# Mutating a minibinder against ribosomal protein uL18

The target was uL18, a protein of the large ribosomal subunit of Campylobacter jejuni. The site spanned its basic N-terminal helix, the face of a β-sheet and the neighbouring loops.

Target sequence: MRANVLKRKLTLRIKRKKRIRAKISGCENFPRISVFKSNRTLYIQAIDDVKAVTLAAVDGRKLGVKANKEGAKKIAAEFAKTLKAKKIEQAVFDRNGYVYHGVIAALAESLRENGIRL

Starting minibinder, 69 residues: MMTKEDAQVFYNFAEEEMGYYGDNVKFFAKKFIKDPEEYREDFLEALEHYLREYMESEEELEELIRLLQ

Predicted structure:
């Protein structure tokens, strides 16, 4: 397989699903927080969907955190500081297909505890 | 095995077609292109997470991920 073969297979599925699922969008003063939980760590981005840019991101591997509740609290605190430095105090939380419990819920709760309105 | 060329295709595809759900694929494709050994696992996990939304079964997903490795 090569990426081009997979791309062709997915094109129509993605177009159909995009029309159904596009309910969350961010902008510069109210960005979309997008999370990724890997086997090793957590990653978090704040995205301006209007301009299609990432406003801020934190790489959990560089913070030495793991993909657990303790790691979620640490990365959320660091990310909240970054957002506040950019005068961003509110955001839309995008759970990115993860179920809202455990590590993902801890991440969102910790962002709120650190002053970000979700 | 995933190559830098394959990752570039996924980067472009994520930017053009994947929309909001391609954020992590785009991010890790770029990282993989610069340092494949460091980011191979994270990139494949991001692809798997994205593809799960579009595959018809777990068996199809596992087959595709195996082929991308």
């Amino acid at each position: 397989m090569r990426a081009n073969v997979l791309k062709r297979k997915l094109t129509l599925r993605i177009k159909r699903k995009k029309r159904i699922r596009a309910k969350i969008s961010g902008c510069e003063n109210f960005p979309r927080i997008s999370v990724f939980k890997s086997n090793r760590t957590l990653y978090i981005q704040a995205i301006d969907d209007v301009k299609a840019v990432t406003l801020a991101a934190v790489d959990g591997r560089k913070l030495g955190v793991k993909a657990n509740k303790e790691g979620a609290k640490k990365i959320a605190a660091e990310f909240a500081k970054t957002l506040k430095a950019k005068k961003i105090e509110q955001a839309v939380f995008d759970r990115n297909g993860y179920v809202y419990h455990g590590v993902i819920a801890a991440l969102a709760e910790s962002l709120r505890e650190n002053g970000i309105r979700l | 095995m995933m190559t830098k060329e394959d990752a570039q295709v996924f980067y472009n595809f994520a930017e053009e077609e994947m929309g909001y759900y391609g954020d992590n694929v785009k991010f890790f494709a770029k990282k993989f292109i610069k340092d494949p050994e460091e980011y191979r696992e994270d990139f494949l996990e991001a692809l798997e997470h994205y593809l799960r939304e579009y595959m018809e079964s777990e068996e199809e997903l596992e087959e595709l991920i195996r082929l991308l490795q």

All structures and binding changes were computed, not measured, and reflect how a model judged each variant's interface. Each mutant was made from the best design so far, and only improvements were carried forward.

## Mutant 1

Binder methionine 55, a loop residue grazing target Leu10 and Arg13, was changed to isoleucine. The predicted effect on binding was negligible. Isoleucine sat more snugly against both, but binder Tyr54 lost contacts with the same pair, perhaps cancelling the gain.

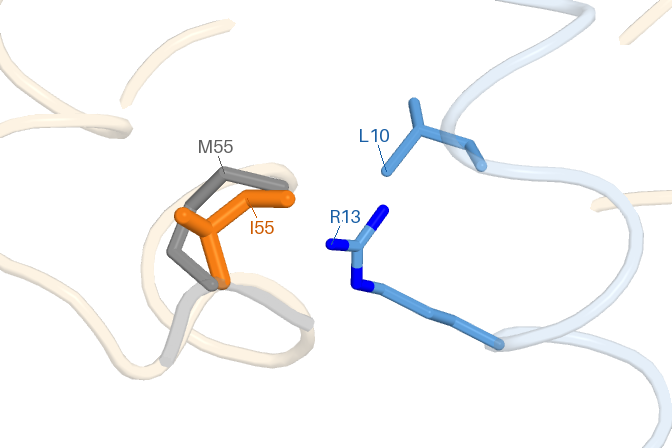
Methionine 55 to isoleucine beside target Leu10 and Arg13, with the old side chain gray, the new orange and target residues blue. Dashes in these pictures mark polar contacts in a single prediction; the discussion ignores those that don't recur across predictions.

## Mutant 2

Aspartate 6, in the binder's first helix against target Ala3, became tyrosine. Predicted affinity sank below that of the starting design. The complex could not be modelled confidently, leaving the cause unclear.

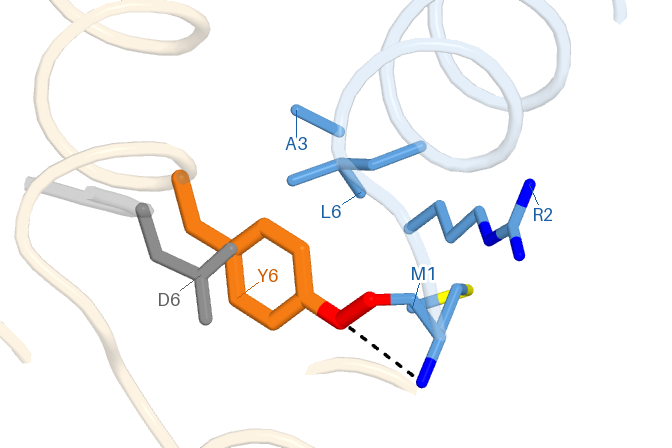
Aspartate 6 to tyrosine, near target Met1, Arg2, Ala3 and Leu6.

## Mutant 3

In the binder's third helix, glutamate 53, whose backbone hydrogen-bonded to target Lys17, became aspartate. Affinity was expected to stay put. Aspartate kept that bond and added a salt bridge to target Arg21, possibly offset by hydrophobic packing lost elsewhere.

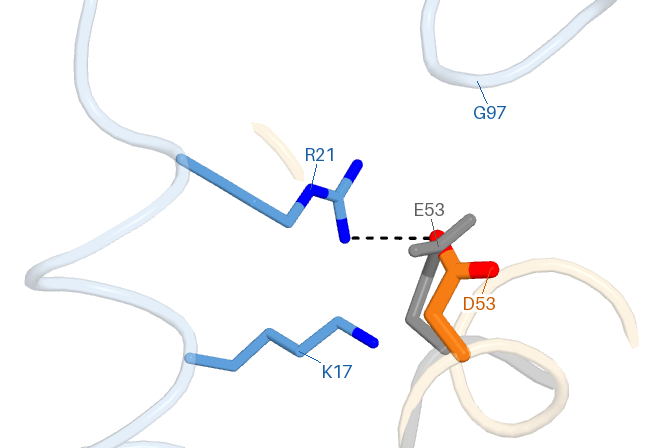
Glutamate 53 to aspartate, with target Lys17, Arg21 and Gly97.

## Mutant 4

Binder alanine 46, resting on target Phe36 from the third helix, became tyrosine. Computed affinity hardly moved. The ring met the same phenylalanine, so the extra bulk seemed tolerated but found no new partner.

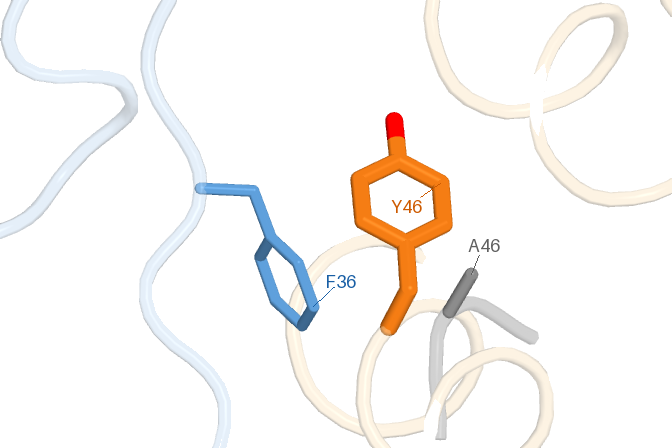
Alanine 46 to tyrosine, beside target Phe36.

## Mutant 5

Two binder mutations came together: asparagine 24 to phenylalanine and methionine 55 to isoleucine. Asn24, in the second helix, had touched target Phe36 and hydrogen-bonded to the Val35 backbone. The pair made a tighter binder in the prediction, and both were carried forward.

Phe24 spread across the target's sheet, contacting Ser34, Val35, Phe36, Tyr43, Ile44 and Gln45, while Ile55 again met target Leu10 and Arg13. Since Ile55 alone had been neutral, the ring probably supplied the gain, burying surface worth more than the lost hydrogen bond.

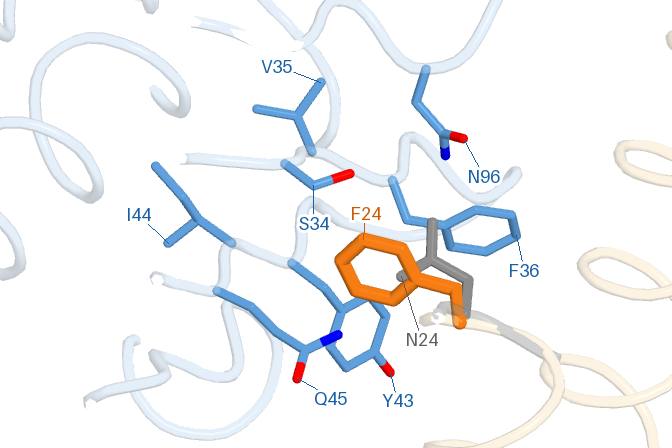
Asparagine 24 to phenylalanine, with target residues including Val35, Phe36, Tyr43 and Gln45.

## Mutant 6

Binder glutamate 17, in a loop just reaching target Ile14, Lys15 and Lys18, became leucine. The modelled effect on binding was neutral. Leucine lay against target Thr11 and Ile14, apparently too modest a patch to matter.

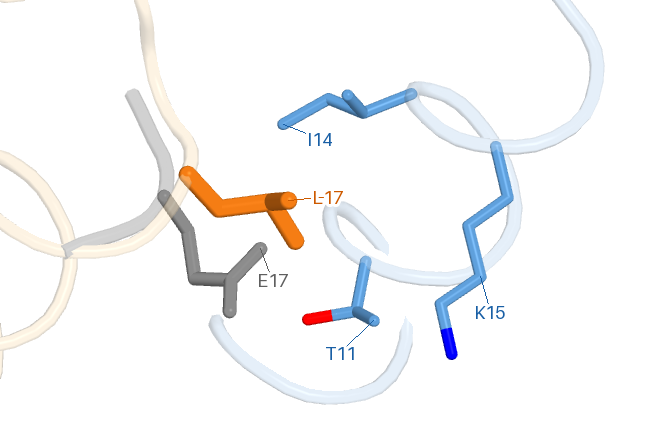
Glutamate 17 to leucine, near target Thr11, Ile14 and Lys15.

## Mutant 7

This mutant combined binder glutamate 17 to tyrosine with glutamate 38 to glutamine. Glu38, in the third helix, had formed a salt bridge with target Arg61. Predicted affinity stayed level with the best design so far. Tyr17 leaned on target Ile14 and Lys18, and Gln38 hydrogen-bonded to the arginine, so either the charge was dispensable or the changes cancelled.

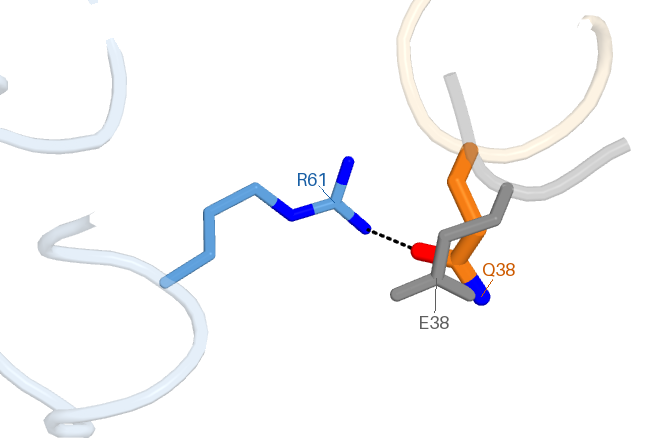
Glutamate 38 to glutamine, beside target Arg61.

## Mutant 8

Binder tyrosine 21, a loop residue in glancing contact with target Arg21 and Asn96, became tryptophan. Affinity was predicted to increase greatly, and this became the best design so far.

The binder shifted, and Trp21 lay along target Asn96, Gly97 and Tyr98, with a hydrogen bond to Tyr98 and a backbone one to Asn96. The larger indole probably anchored a loop that tyrosine had scarcely reached.

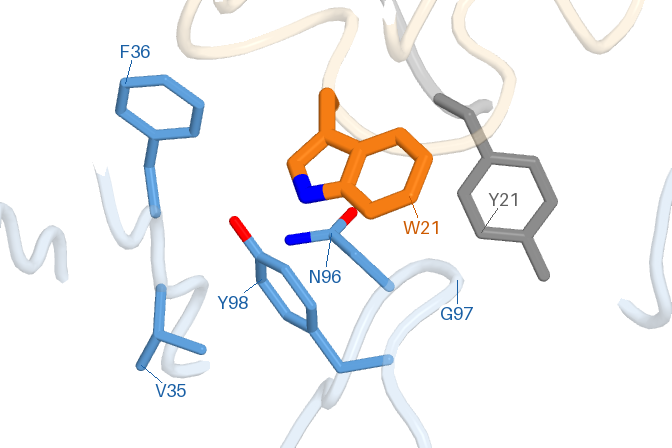
Tyrosine 21 to tryptophan near target Asn96, Gly97 and Tyr98, with the old binder laid onto the new pose.

## Mutant 9

Binder phenylalanine 10 went to leucine, and aspartate 23 to asparagine. Phe10, in the first helix, had touched target Leu6 and Leu10; Asp23, in the second, had paired with target Arg32 and hydrogen-bonded to Ser34. Computed affinity moved downward. The new leucine reached only target Leu6, and the asparagine traded both polar interactions for a hydrogen bond to target Thr54. Either loss could have been responsible.

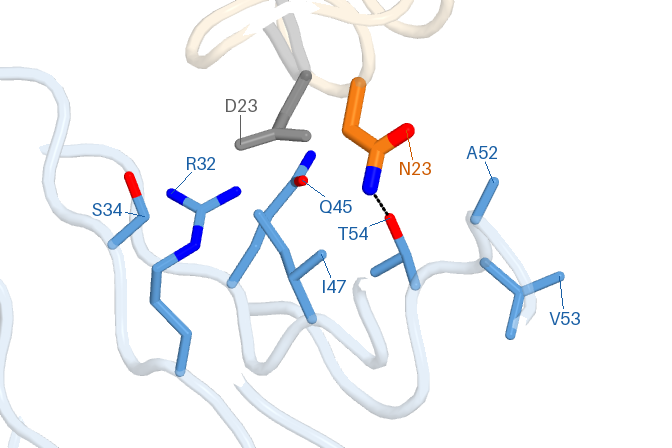
Aspartate 23 to asparagine, with target Arg32, Ser34, Ile47 and Thr54.

## Mutant 10

Phenylalanine 28, in the binder's second helix against target Phe36 and Tyr43, became tyrosine. The prediction was a far looser binder. No reliable placement emerged, though a hydroxyl may be costly to bury in this aromatic cluster.

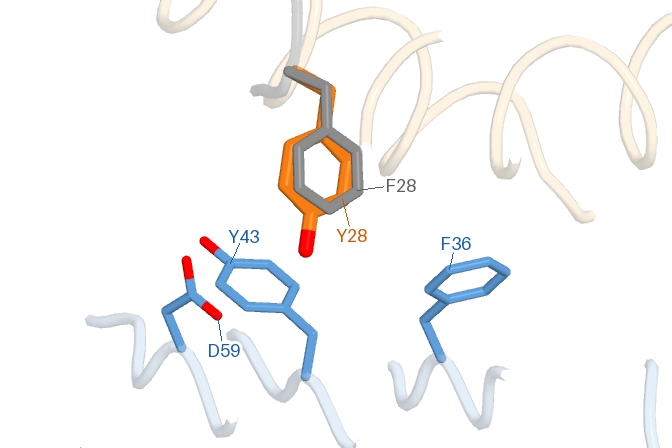
Phenylalanine 28 to tyrosine, near target Phe36, Tyr43 and Asp59.

## Mutant 11

Binder phenylalanine 28 to isoleucine was paired with tyrosine 39 to glutamine. Tyr39, in the third helix, had contacted target Tyr43 and Arg61 and hydrogen-bonded to Asp59. The predicted effect was strongly unfavorable. The binder shifted, Ile28 missed target Phe36, and Gln39 made only hydrogen bonds, to target Tyr43 and Arg61. Lost aromatic packing was a plausible cause, though neither mutation was isolated.

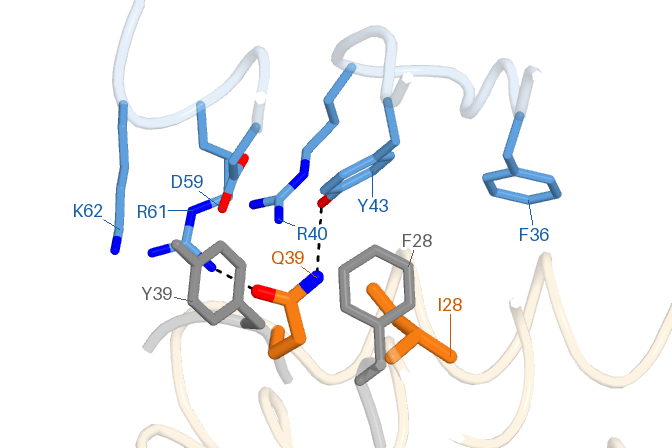
Tyrosine 39 to glutamine and phenylalanine 28 to isoleucine, with target Phe36, Tyr43, Asp59 and Arg61.

## Mutant 12

Binder alanine 46, still against target Phe36, became serine. Modelled affinity fell far below the best design so far. Serine kept the contact, but the binder shifted and its first helix repacked. As tyrosine had been tolerated in the starting design, the trouble was perhaps a small polar group where a nonpolar surface was needed.

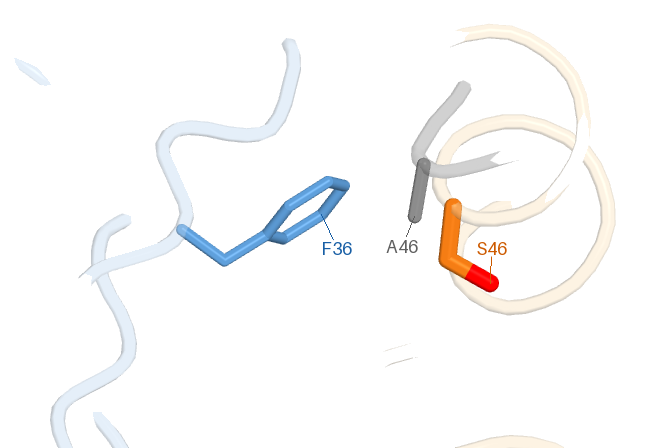
Alanine 46 to serine, beside target Phe36.

## Mutant 13

Binder glutamate 53, which now rested on target Ile20, was again changed to aspartate. Affinity was expected to increase, and the mutation was kept. Asp53 formed a salt bridge with target Arg19. The same mutation had been neutral earlier, so the shift accompanying Trp21 had probably put the shorter acid within reach of a useful partner.

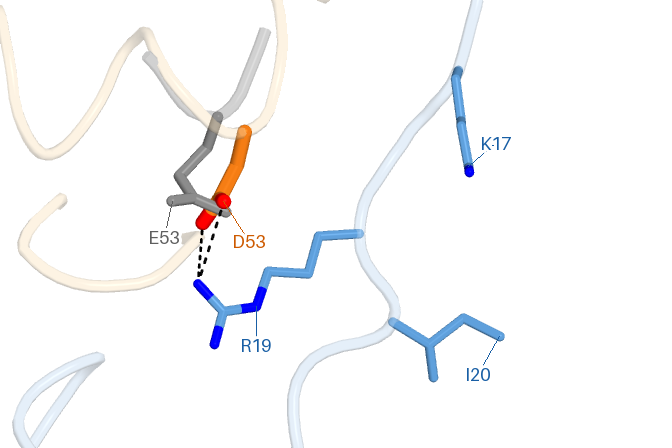
Glutamate 53 to aspartate, with target Lys17, Arg19 and Ile20.

## Mutant 14

Binder phenylalanine 10, spanning target Leu6 and Leu10, became isoleucine. Computed affinity dropped steeply. Like leucine before it, isoleucine touched only target Leu6, suggesting that the ring's reach was needed to cover both turns of that helix.

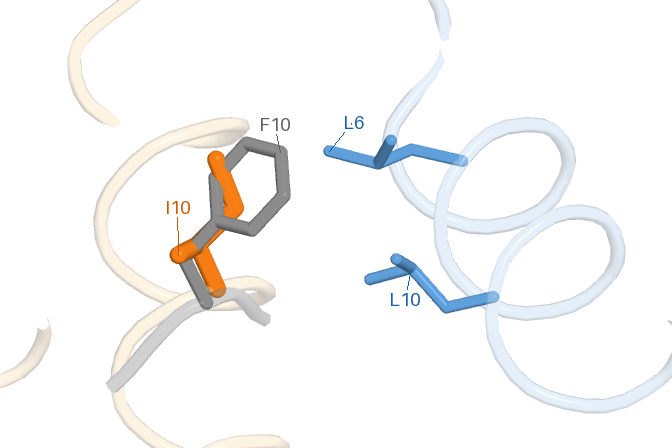
Phenylalanine 10 to isoleucine, beside target Leu6 and Leu10.

## Mutant 15

Leucine 67, in the binder's fourth helix against target Met1, became phenylalanine. The binder was predicted to be neither tighter nor looser. The ring met target Arg2 instead, apparently exchanging one peripheral contact for another.

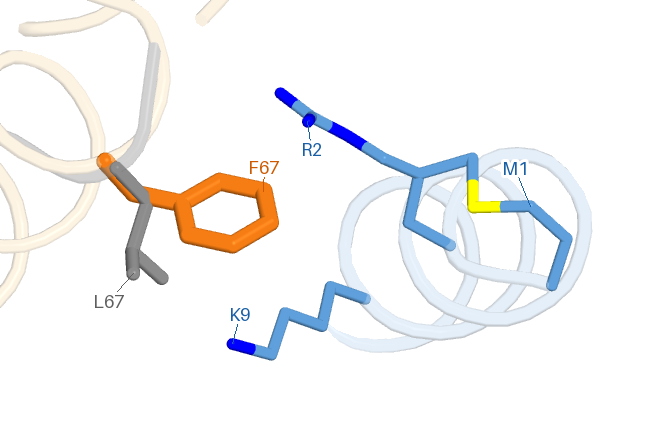
Leucine 67 to phenylalanine, near target Met1, Arg2 and Lys9.

## Mutant 16

Binder aspartate 23, the partner of target Arg32 and Ser34, went to asparagine, together with leucine 67 to phenylalanine. The computed effect on binding was severely unfavorable. Asn23 retained only its packing against target Ile47, while Phe67 touched target Met1. Since Phe67 alone had been neutral, losing the aspartate's salt bridge and hydrogen bond was the likely cause.

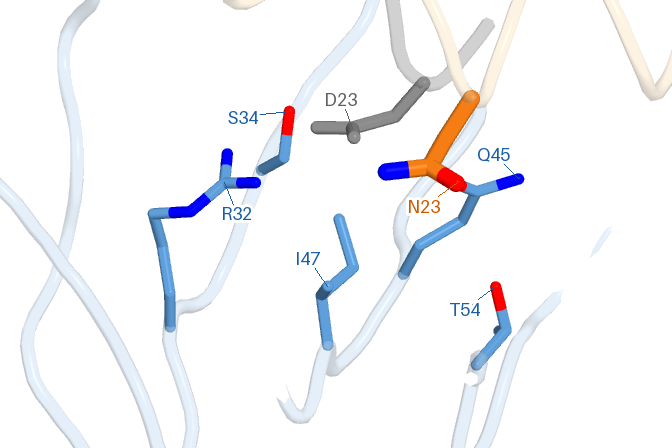
Aspartate 23 to asparagine, with target Arg32, Ser34 and Ile47.

## Mutant 17

Binder tryptophan 21, now contacting target Phe36 as well as Asn96 through Tyr98, was returned to tyrosine. Predicted affinity sank far beneath the best design so far. Tyrosine touched only target Arg21, and binder Tyr20 also left the Asn96 loop, supporting the idea of an indole anchor.

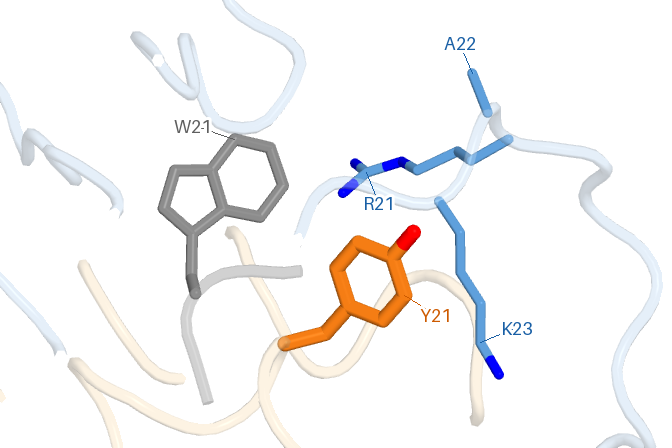
Tryptophan 21 to tyrosine near target Arg21, Ala22 and Lys23, with the old binder laid onto the new pose.

## Mutant 18

Binder tyrosine 20 became glutamate. This loop residue had touched target Arg19, Arg21, Asn96 and Gly97 and hydrogen-bonded to the Ala22 backbone. Affinity was expected to decrease slightly. Glutamate stayed against target Asn96 and formed a salt bridge with Arg21, which may have repaid much of the lost packing.

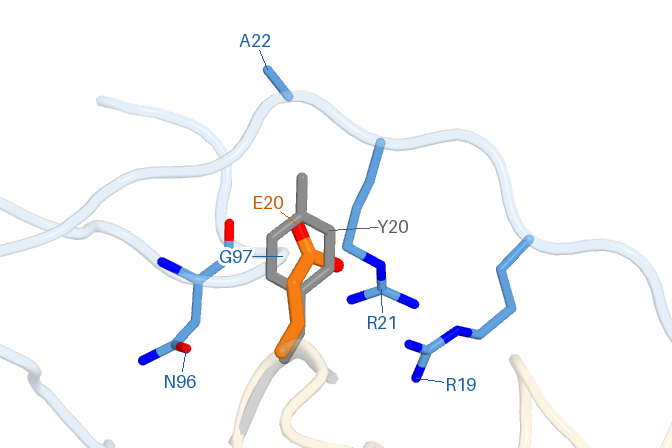
Tyrosine 20 to glutamate, with target Arg19, Arg21, Ala22, Asn96 and Gly97.

## Mutant 19

Binder tryptophan 21, against target Phe36 and the Asn96 loop, became asparagine. Modelled affinity moved sharply downward. The binder shifted, and asparagine offered only a hydrogen bond to target Arg21, presumably no substitute for the broad indole surface.

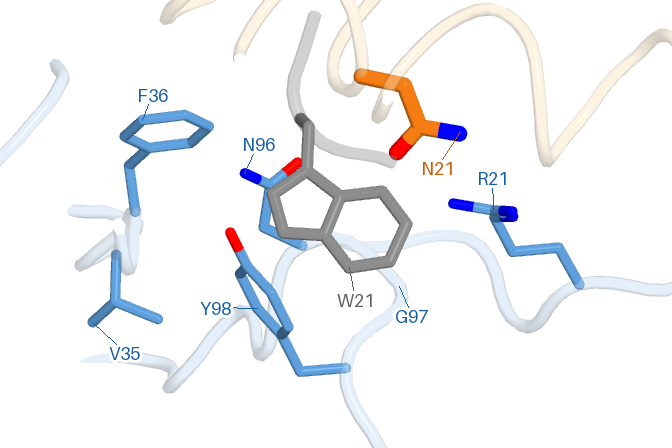
Tryptophan 21 to asparagine, near target Arg21, Phe36, Asn96 and Tyr98.

## What the target wants from a binder

The best design was mutant 13, carrying tyrosine 21 to tryptophan, asparagine 24 to phenylalanine, glutamate 53 to aspartate and methionine 55 to isoleucine. Its interface was confidently modelled, and its predicted binding was far better than the starting design's.

Final sequence: MMTKEDAQVFYNFAEEEMGYWGDFVKFFAKKFIKDPEEYREDFLEALEHYLRDYIESEEELEELIRLLQ

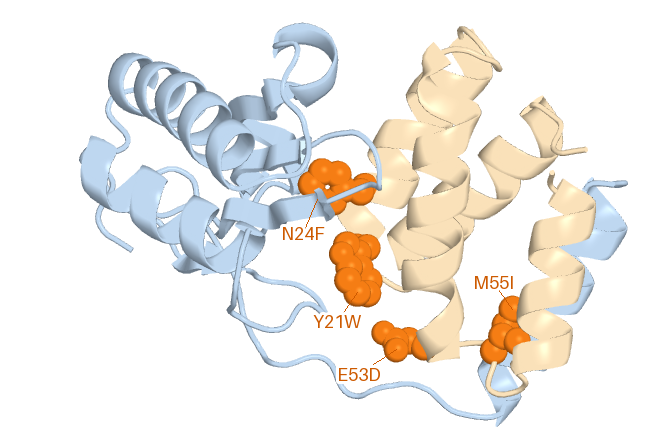
The final complex, with the target pale blue, the binder pale orange and side chains that differ from the start as orange spheres.

The predictions favored an aromatic core around target Phe36: binder Phe24 and Phe28 on the sheet, Trp21 reaching the Asn96 loop, and a nonpolar surface such as alanine's at position 46. They also favored binder Phe10 across the leucines of the target's N-terminal helix and, mildly, tyrosine at 20. Around this core they preferred well-placed acids, with binder Asp23 facing target Arg32 and, in the final pose, binder Asp53 facing target Arg19.

Binder positions 17, 38, 55 and 67 appeared tolerant of the changes tried. The predictions argued against smaller side chains at 10 or 21, neutralizing 23, tyrosine at 6 or 28, serine at 46, and removing the rings at 28 and 39 together.